Reshaping a nanobody against cysteine dioxygenase

The target was cysteine dioxygenase: MSFIAPNPAPPAKPLAAPLAAMLADIAAAARAPEAERPGRVAAAIAPYLAVPDLLAPGACPCNPERYVRHLLHADPAGGYAVVALAWRPGQMSPVHAHRTWCALGVYRGTLTEGHYAPGTSGTPRQTGSVLRPRGATCHGPADPALIHRLANLSGEEAVSIHVYGVPYERFGADVNLVYAD

The starting nanobody, numbered sequentially along its chain: QVQLVESGGGLVQPGGSLRLSCAASGSTSGTYPRGWYRQAPGKQRELVAHISVFDYALYADSVKGRFTISRDNAKNTVYLQMNSLKPEDTAVYYCNEALDDDIFRPLGDDDDYASWGQGTQVTVSS

Co-folded model of the target and the binder:
Amino acid sequence: MSFIAPNPAPPAKPLAAPLAAMLADIAAAARAPEAERPGRVAAAIAPYLAVPDLLAPGACPCNPERYVRHLLHADPAGGYAVVALAWRPGQMSPVHAHRTWCALGVYRGTLTEGHYAPGTSGTPRQTGSVLRPRGATCHGPADPALIHRLANLSGEEAVSIHVYGVPYERFGADVNLVYAD
Amino acid sequence: QVQLVESGGGLVQPGGSLRLSCAASGSTSGTYPRGWYRQAPGKQRELVAHISVFDYALYADSVKGRFTISRDNAKNTVYLQMNSLKPEDTAVYYCNEALDDDIFRPLGDDDDYASWGQGTQVTVSS
């Protein structure tokens, strides 16, 4: 076994009630059949994106060098994990597809999502972009043809909530299929 | 400029317990992820336990079920409860404060933004 689920922590301070509620709704949605799961998980996130105290101020600090993940929860059975991504102005993901199903919602700020098609030379070609303001969601299956990049092109920090269908320990290798520049 | 001070190390018999503490001072904002790492002589530093801002804990396979990480934000202190200690747990234990939970990616220049303590020796007797 490459991973043993974490032992539950001893009783700790309760999560804020909206965060605990969102995590419970995500857990319920994640039990759906895989084809329906990304959409149901996105729908589970959506009502919480307008809740001002979902994540405490200062809880998701940025790293000045790159966008970063903050771990909110991982399924004890290893089926998914929930992260908040923090983006300073100018930070962006690589151009990538996903190796697993995924869902996300924008909690603070605005992200720009670039869309790409596979290129004939192996370099993806941008086909469009969409603004994703606070409250926006999106989701998708594991599909190498669904190529995108998230970027914070605004002047303010952004936070987005993401769910990926692998255990957290595999987020470094098993979430993104990254295309070379 | 966060300063981290570990305490609670020492000599203990196999099967014994210790509790390490790591107090942070000089922090001016936010709660950050915290971790415990260890380094035995001749070996590379390895993760022992990590706790996110949201109190989700991660453990190395070798310590799961025996060690528990926790934090007390009012005291800016993180703890490592170590039970059922084995001679293989002998090492210098370091705490850190990190900017994020991306602890499984290949290491880059992120050490410039993490703060580390000086270390505390744990020796599980021969």
């Amino acid at each position: 076994m490459s991973f043993i689920a974490p032992n539950p922590a001893p009783p700790a301070k309760p999560l804020a009630a909206p965060l605990a509620a969102m995590l419970a709704d995500i857990a319920a949605a994640a039990r759906a059949p895989e084809a329906e799961r990304p959409g149901r998980v996105a729908a589970a996130i959506a009502p919480y994106l307008a809740v001002p105290d979902l994540l405490a101020p200062g809880a998701c600090p940025c790293n000045p060098e790159r966008y970063v993940r903050h771990l909110l929860h991982a399924d004890p059975a290893g089926g998914y994990a929930v992260v908040a991504l923090a983006w300073r102005p100018g930070q962006m993901s690589p151009v990538h597809a996903h190796r697993t199903w995924c869902a996300l919602g924008v909690y603070r700020g605005t992200l720009t999502e670039g869309h790409y098609a596979p290129g004939t030379s192996g370099t993806p070609r941008q086909t469009g972009s969409v603004l994703r303001p606070r409250g926006a969601t999106c989701h998708g299956p594991a599909d190498p043809a669904l190529i995108h990049r998230l970027a914070n092109l605004s002047g303010e920090e952004a936070v987005s909530i993401h769910v990926y269908g692998v255990p957290y320990e595999r987020f470094g290798a098993d979430v993104n299929l990254v295309y070379a520049d | 400029q966060v300063q981290l001070v570990e305490s609670g190390g020492g000599l203990v018999q196999p099967g014994g317990s210790l509790r390490l503490s790591c107090a942070a001072s000089g922090s001016t904002s936010g709660t950050y992820p915290r971790g415990w790492y260890r380094q035995a002589p001749g070996k590379q530093r390895e993760l022992v336990a990590h706790i996110s801002v949201f109190d989700y804990a991660l453990y190395a396979d070798s310590v799961k079920g025996r060690f528990t990480i926790s934090r007390d934000n009012a005291k800016n202190t993180v703890y490592l409860q170590m039970n059922s200690l084995k001679p293989e747990d002998t090492a210098v234990y370091y705490c850190n404060e990190a900017l994020d939970d991306d602890i499984f990616r290949p290491l880059g220049d992120d050490d410039d933004y993490a703060s580390w303590g000086q270390g505390t020796q744990v020796t599980v007797s021969s």

Every structure and binding outcome here was predicted by computer, and none was measured in an assay.

Step 1 made V53I in the binder's CDR2, and D100Y and R105G in CDR3. Val53 had rested on target Ala59, Asp100 had touched target Val68 and formed a salt bridge with Arg66, and Arg105 had lain against that same arginine. Modeling suggested that the binder lost much of its affinity. No reliable pose emerged, perhaps because the salt bridge was gone or glycine loosened the loop. The starting design remained the template, the best so far and the basis for further changes.

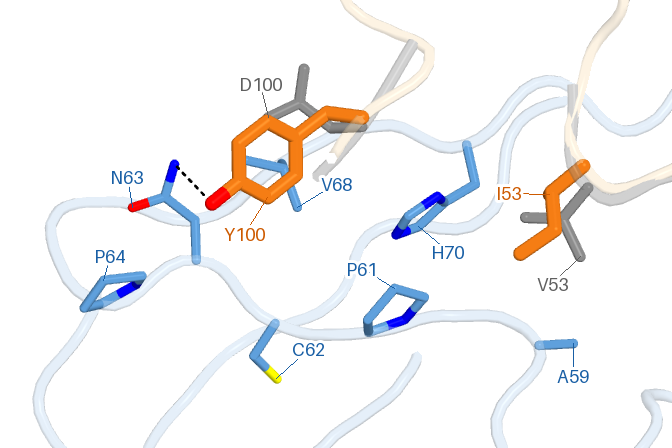
D100Y and V53I near target Ala59, Pro61 and Val68, with old side chains gray, new ones orange and target residues blue. These views use one predicted model apiece and draw its polar contacts as dashes; the text counts only contacts that most of the models share.

Step 2 tried D101Y and Y113F in CDR3. Asp101 had hydrogen-bonded to target Arg69, Leu71 and Tyr168 and packed against His70, while Tyr113 only grazed target Asn63. The variant showed far poorer predicted binding and could not be placed with confidence. A bulky ring probably could not fit where the small aspartate reached the target's backbone.

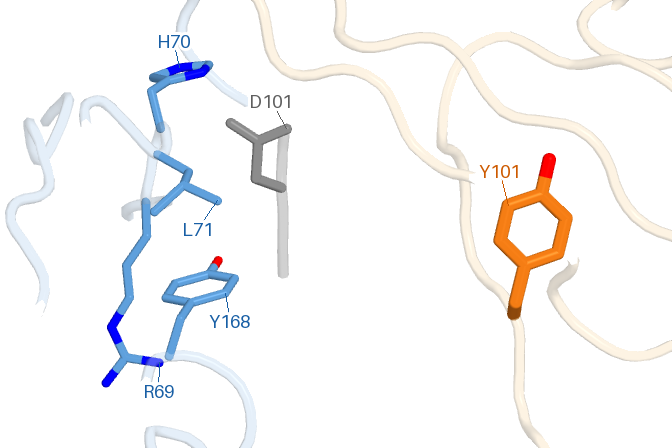
D101Y laid onto the template's pose, with target Arg69, His70, Leu71 and Tyr168.

Step 3 paired V53L with Y56W in CDR2. Val53 had touched target Ala59, and Tyr56 had lain along target Leu71, His73 and Ala74. The predicted outcome was a gain of affinity, and this became the template. The pose shifted, moving Leu53 onto target Pro61 and costing binder Tyr32 and Ser52 their firm contacts. Trp56 covered target Leu71 through Ala74, hydrogen-bonded to the Leu72 backbone, and also reached Pro8 through Pro11. Proline rings stack well on aromatics, so the broader indole plausibly helped by bridging the two segments.

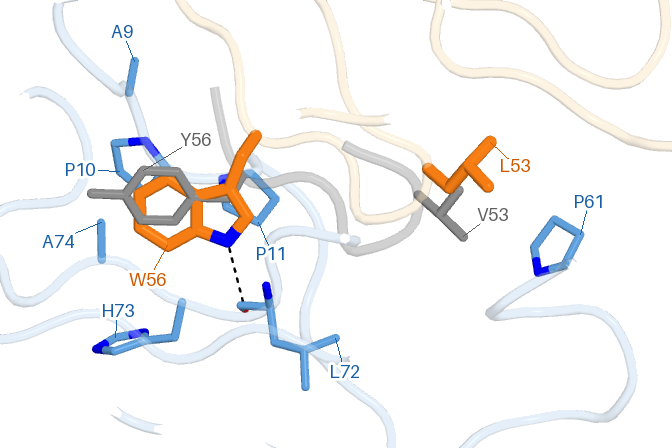
Y56W and V53L with target Ala9 to Pro11, Pro61 and Leu72 to Ala74.

Step 4 combined Y32F in CDR1 with D55Y and L99R. Tyr32 had brushed target Asn63, Asp55 had sat on Pro11, and Leu99 on Asn63. Modeling pointed to a large loss of affinity, so the template stayed. Phe32 reached target Pro61, Tyr55 added Lys13 and Arg99 added Pro64, but binder Asp100 lost a hydrogen bond to the target's Arg69 backbone. These contacts hardly explained the drop, though extra positive charge near target Arg66 may have hurt.

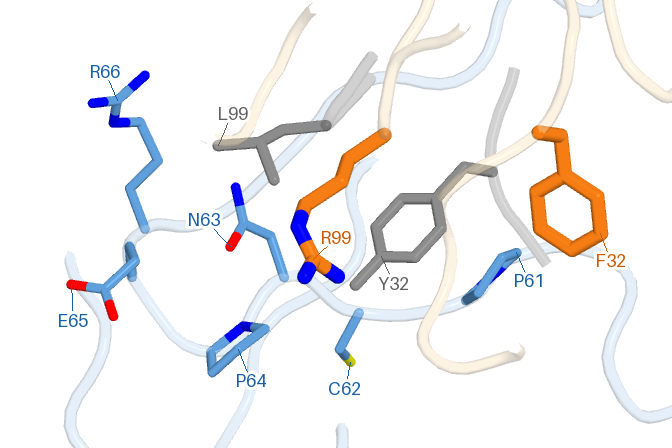
L99R and Y32F beside target Pro61 through Arg66.

Step 5 introduced L58K and D112E. Leu58 had packed against target Pro8 and Tyr168, whereas Asp112 had no lasting partner. The variant showed much weaker predicted binding, with no trustworthy pose. A charged lysine seemed a poor match for the space between two target rings.

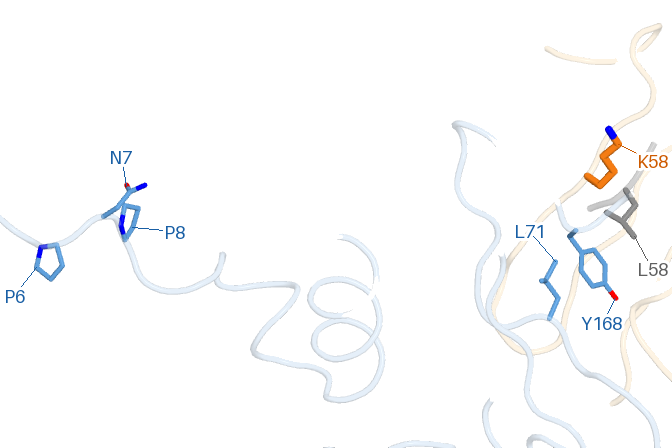
L58K with target Pro6 to Pro8, Leu71 and Tyr168.

Step 6 made L53I and W56Y. Leu53 had touched target Pro61, and Trp56 had spanned the target's Pro8 and Leu71 segments. The prediction was a loss of affinity, and neither change was kept. In a shifted pose, Ile53 touched target Ala59 and Pro61, while Tyr56 returned to its original partners and missed Pro8 through Pro11. This supported the idea that tryptophan's reach mattered, although position 53 had again changed alongside it.

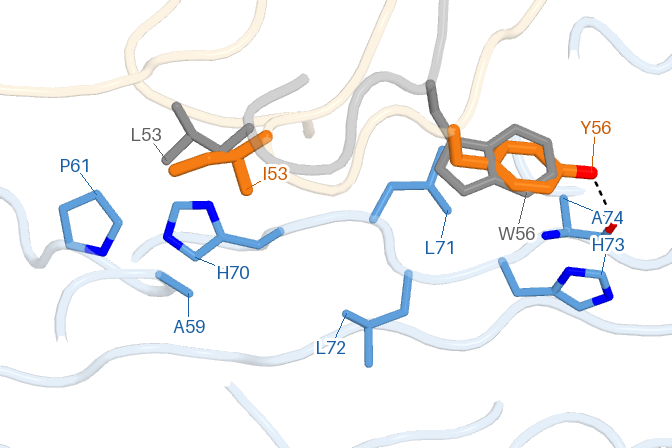
W56Y and L53I with target Ala59, Pro61 and His70 through Ala74.

Step 7 brought together D55A, D100S and R105F. Asp55 had touched target Pro11, Asp100 had engaged Arg66, Val68 and Arg69, and Arg105 had sat near the like-charged Arg66. Modeling suggested a steep fall in affinity, and gave no dependable pose. As in step 1, any relief from repulsion at 105 apparently failed to offset the other effects, including the missing acid at 100.

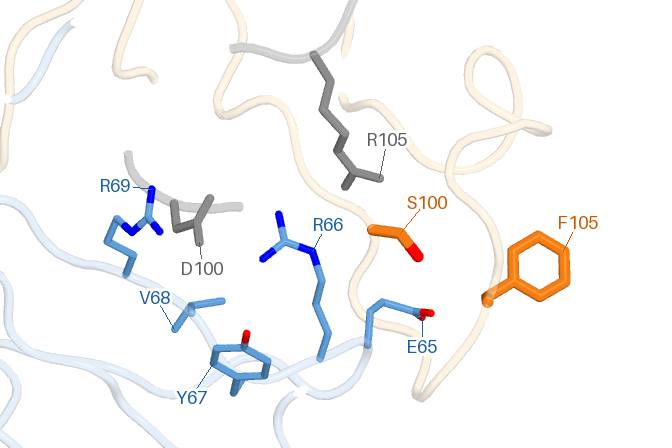
D100S and R105F laid onto the template's pose, beside target Glu65 through Arg69.

Step 8 tried F54V and D55F. Phe54 had nestled among target Leu19, Leu55, Ala59, Cys60 and Leu72, and Asp55 had lain on Pro11. The variant showed far worse predicted binding and no convincing pose. Valine may have been too short for this greasy patch, or the new ring at 55 may have disturbed the loop.

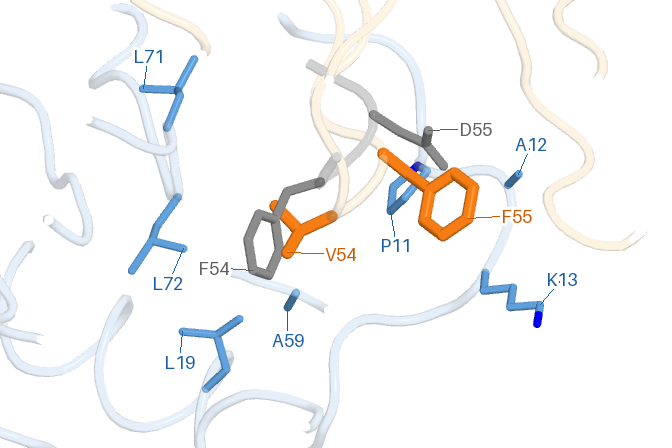
F54V and D55F with target Pro11, Lys13, Leu19, Ala59 and Leu72.

Step 9 changed two CDR3 neighbors, F104I and R105N. Phe104 had covered target Tyr168, Glu169, Phe171 and Gly172, and Arg105 had been close to target Arg66. The predicted outcome was a large loss of affinity. Neither new residue held a steady contact, suggesting that this stretch of loop had let go of the target.

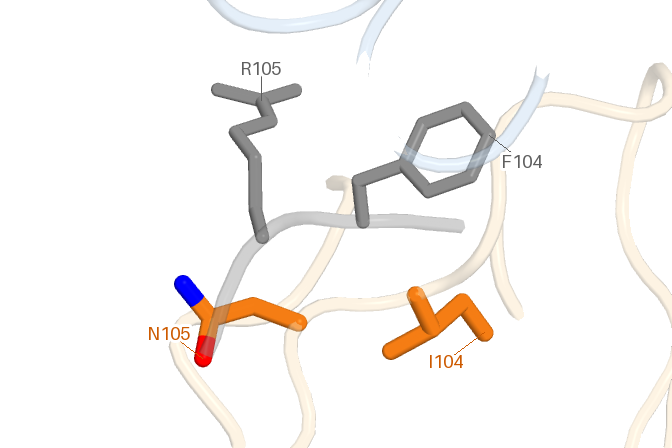
F104I and R105N, with the old binder laid onto the new pose.

Step 10 made F54L, I103V and F104N. Phe54 had occupied the target patch around Leu19 and Leu72, Ile103 had skimmed target Pro6, and Phe104 had lain on the Tyr168 region. Modeling suggested that the binder gained affinity, and all three changes entered the template. Leu54 kept only target Leu72, Val103 packed against Ile4, and Asn104 made just glancing contacts. Elsewhere, binder Tyr59 and Asp61 formed backbone hydrogen bonds with target Ala5 and Phe3. The smaller side chains may have let the target's N-terminal tail settle against the nanobody.

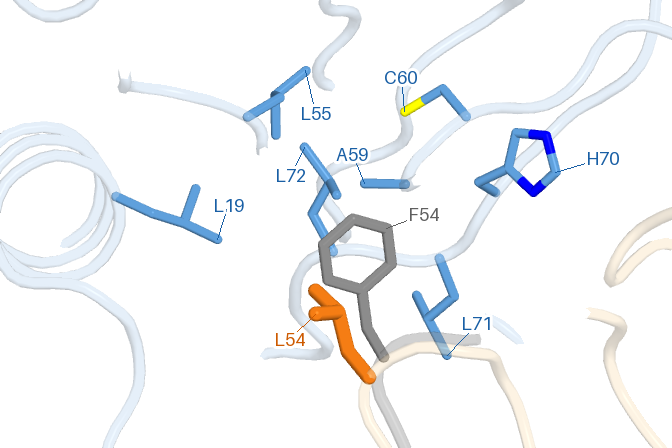
F54L with target Leu19, Leu55, Ala59, Cys60 and Leu72.

Step 11 combined S52I, L54F and D100T. Ser52 had grazed target Leu71, Leu54 had touched Leu72, and Asp100 had paired with Arg66 and the Arg69 backbone. The variant showed much poorer predicted binding, with no reliable pose. Phenylalanine at 54 had docked before, so the lost acid or crowding at 52 seemed likelier causes.

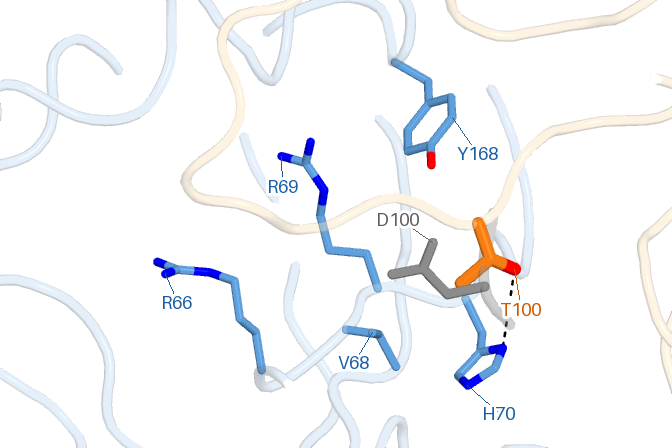
D100T with target Arg66, Val68, Arg69, His70 and Tyr168.

Step 12 tried S52N and D100N, again replacing the serine near target Leu71 and the aspartate facing target Arg66. The prediction was a sharp loss of affinity. Asn52 hydrogen-bonded to the target's Leu71 backbone, but Asn100 only brushed Asn63 and Arg66, and the binder's backbone bonds to Phe3 and Ala5 disappeared. Asparagine is nearly aspartate's shape without its charge, which hinted that the charge mattered.

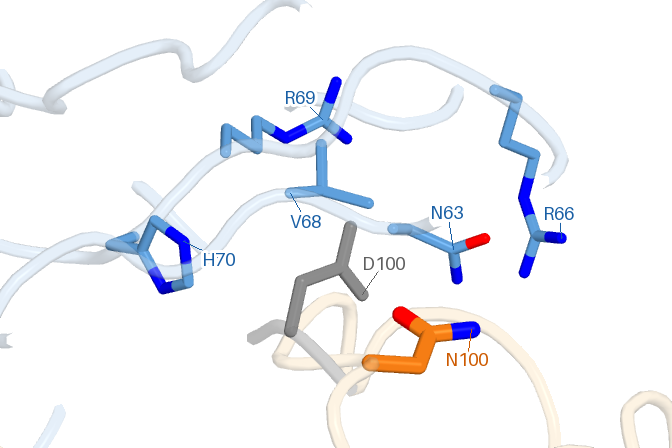
D100N with target Asn63, Arg66, Val68 and Arg69.

Step 13 introduced L54T, L58S and D111S. Leu54 had touched target Leu72, Leu58 had met Pro8 and Tyr168, and Asp111 had no steady partner. Modeling indicated a large drop in affinity and left the pose uncertain. Two small polar side chains probably could not replace the leucines' nonpolar packing.

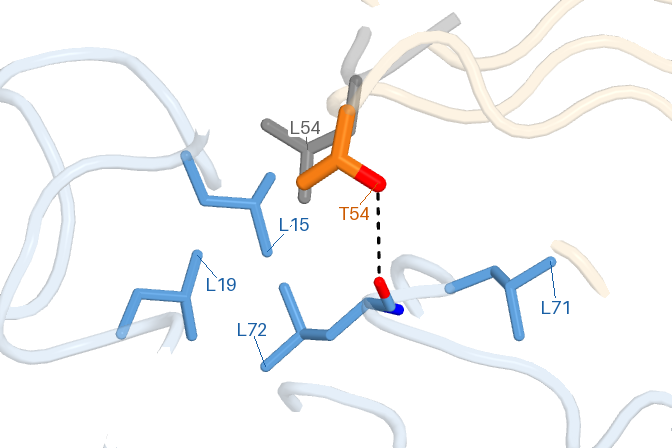
L54T with target Leu15, Leu19, Leu71 and Leu72.

Step 14 paired L58Y with R105K. Leu58 had rested on target Pro8 and Tyr168, and Arg105 on target Arg66. The variant showed far weaker predicted binding. In a shifted pose, Tyr58 touched target Pro6, Pro8 and Glu169, while Lys105 still faced Arg66's positive charge. The backbone bonds to target Phe3 and Ala5 were lost, so the larger ring may have displaced the tail.

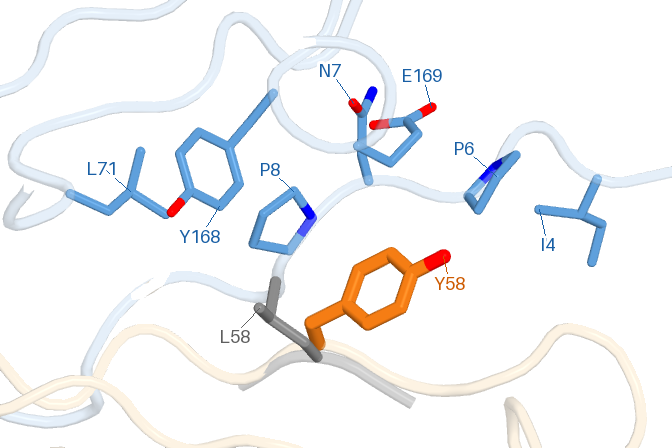
L58Y with target Pro6, Pro8, Tyr168 and Glu169.

Step 15 made D102Q and N104L. Asp102 had formed a salt bridge with target Arg69, and Asn104 had lightly touched target Ser2, Ile4, Glu169 and Phe171. The predicted outcome was a heavy loss of affinity, with no credible pose. Neutral glutamine could not keep the salt bridge, though the leucine may have shared the blame.

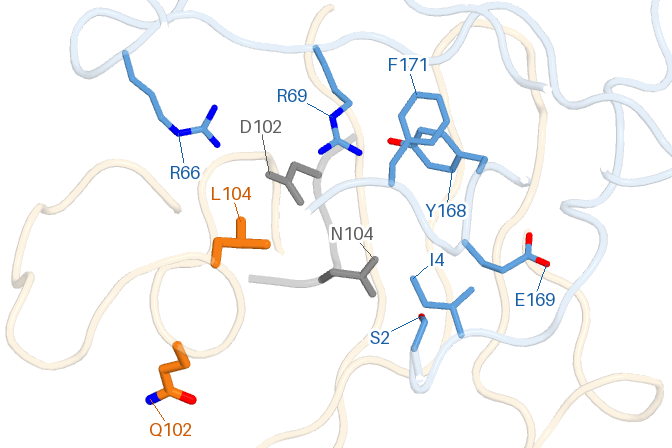
N104L and D102Q laid onto the template's pose, with target Ile4, Arg69, Glu169 and Phe171.

Step 16 combined L53T, Y59M and D101W. Leu53 had touched target Pro61, Tyr59's backbone had bonded to Ala5, and Asp101 had engaged Arg69 through Leu71 and Tyr168. Modeling suggested that the binder lost much of its affinity, again without a settled pose. As in step 2, a large aromatic at 101 was the likeliest obstacle.

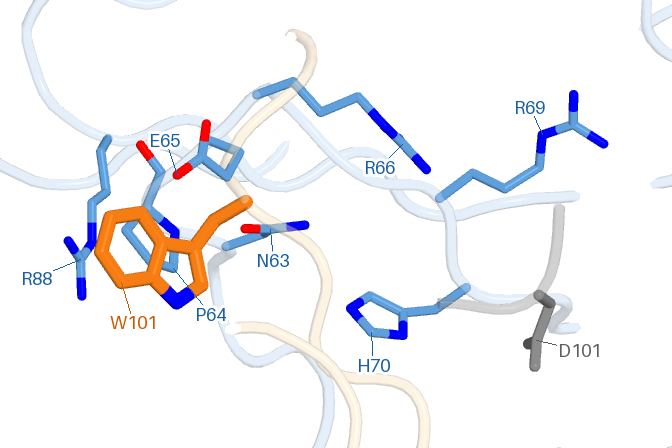
D101W laid onto the template's pose, with target Asn63 to Arg66, Arg69 and His70.

Step 17 tried T31L in CDR1 with L54F and D111N. Thr31 had grazed target Pro61, Leu54 had touched Leu72, and Asp111 had no regular contact. The variant showed poorer predicted binding and was set aside. Leu31 and Asn111 added little, while Phe54 regained its full hydrophobic patch. However, binder Asp61 and Lys64 lost hydrogen bonds to target Phe3, Pro6 and Asn7. Filling the patch may have come at the expense of holding the tail.

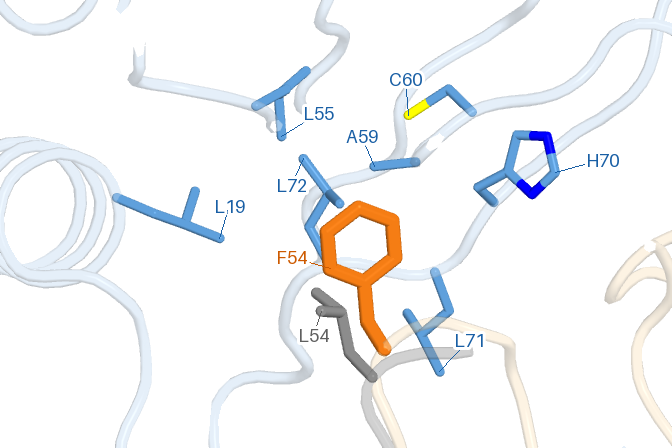
L54F with target Leu19, Leu55, Ala59, Cys60 and Leu72.

Step 18 made L99Y and N104F. Leu99 had packed against target Asn63, and Asn104 had hovered near Ile4, Glu169 and Phe171. The prediction was a gain of affinity, and both changes were kept. Tyr99 extended to target Pro64, and Phe104 covered Ile4, Tyr168, Glu169, Phe171 and Gly172. Binder Asp109 and Asp111 gained salt bridges to target Arg66, although Asp100 lost its bond to the Arg69 backbone. Both rings probably improved packing, so step 10 may have succeeded despite F104N.

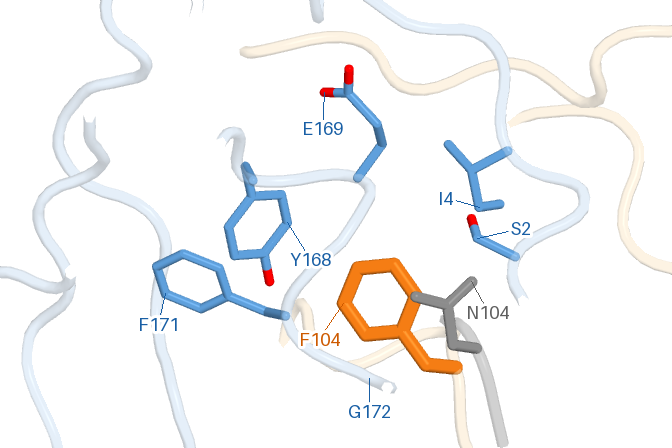
N104F with target Ile4, Tyr168, Glu169, Phe171 and Gly172.

That variant was the best overall, with a confidently modeled interface and far better predicted binding than the start. It carried V53L, F54L, Y56W, L99Y and I103V: QVQLVESGGGLVQPGGSLRLSCAASGSTSGTYPRGWYRQAPGKQRELVAHISLLDWALYADSVKGRFTISRDNAKNTVYLQMNSLKPEDTAVYYCNEAYDDDVFRPLGDDDDYASWGQGTQVTVSS

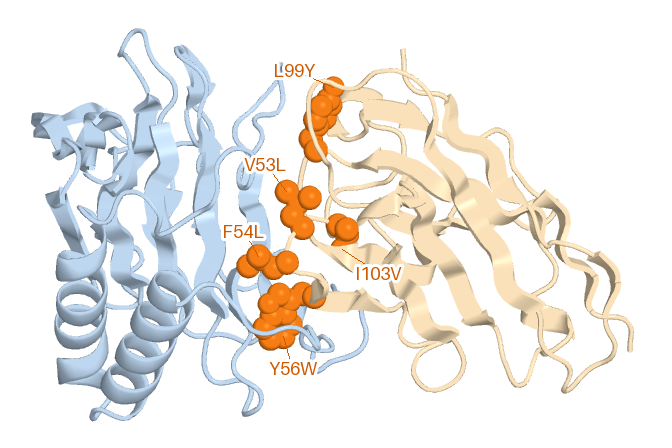
The final complex, with the target pale blue, the binder pale orange and side chains that differ from the start as orange spheres.

Changes always came in groups, so preferences at single positions remained inferences. In CDR2, the predictions favored tryptophan at 56 to bridge the target's Pro8 and Leu71 segments, with leucines at 53, 54 and 58 against target Pro61, Leu72 and Pro8. They also favored keeping the target's N-terminal tail bonded to binder Tyr59, Asp61 and Lys64.

In CDR3, they favored aromatics at 99 and 104, valine at 103, and aspartates at 100 to 102 along the target's Val68 to Leu71 strand. Target Arg69 paired with binder Asp102, while Arg66 ended up paired with Asp109, Asp111 and Asp112 in place of Asp100. The predictions argued against removing the acids at 100 and 102, putting large rings at 101, shrinking 54 to valine or threonine, or replacing Leu58 with a charged, small polar or aromatic side chain.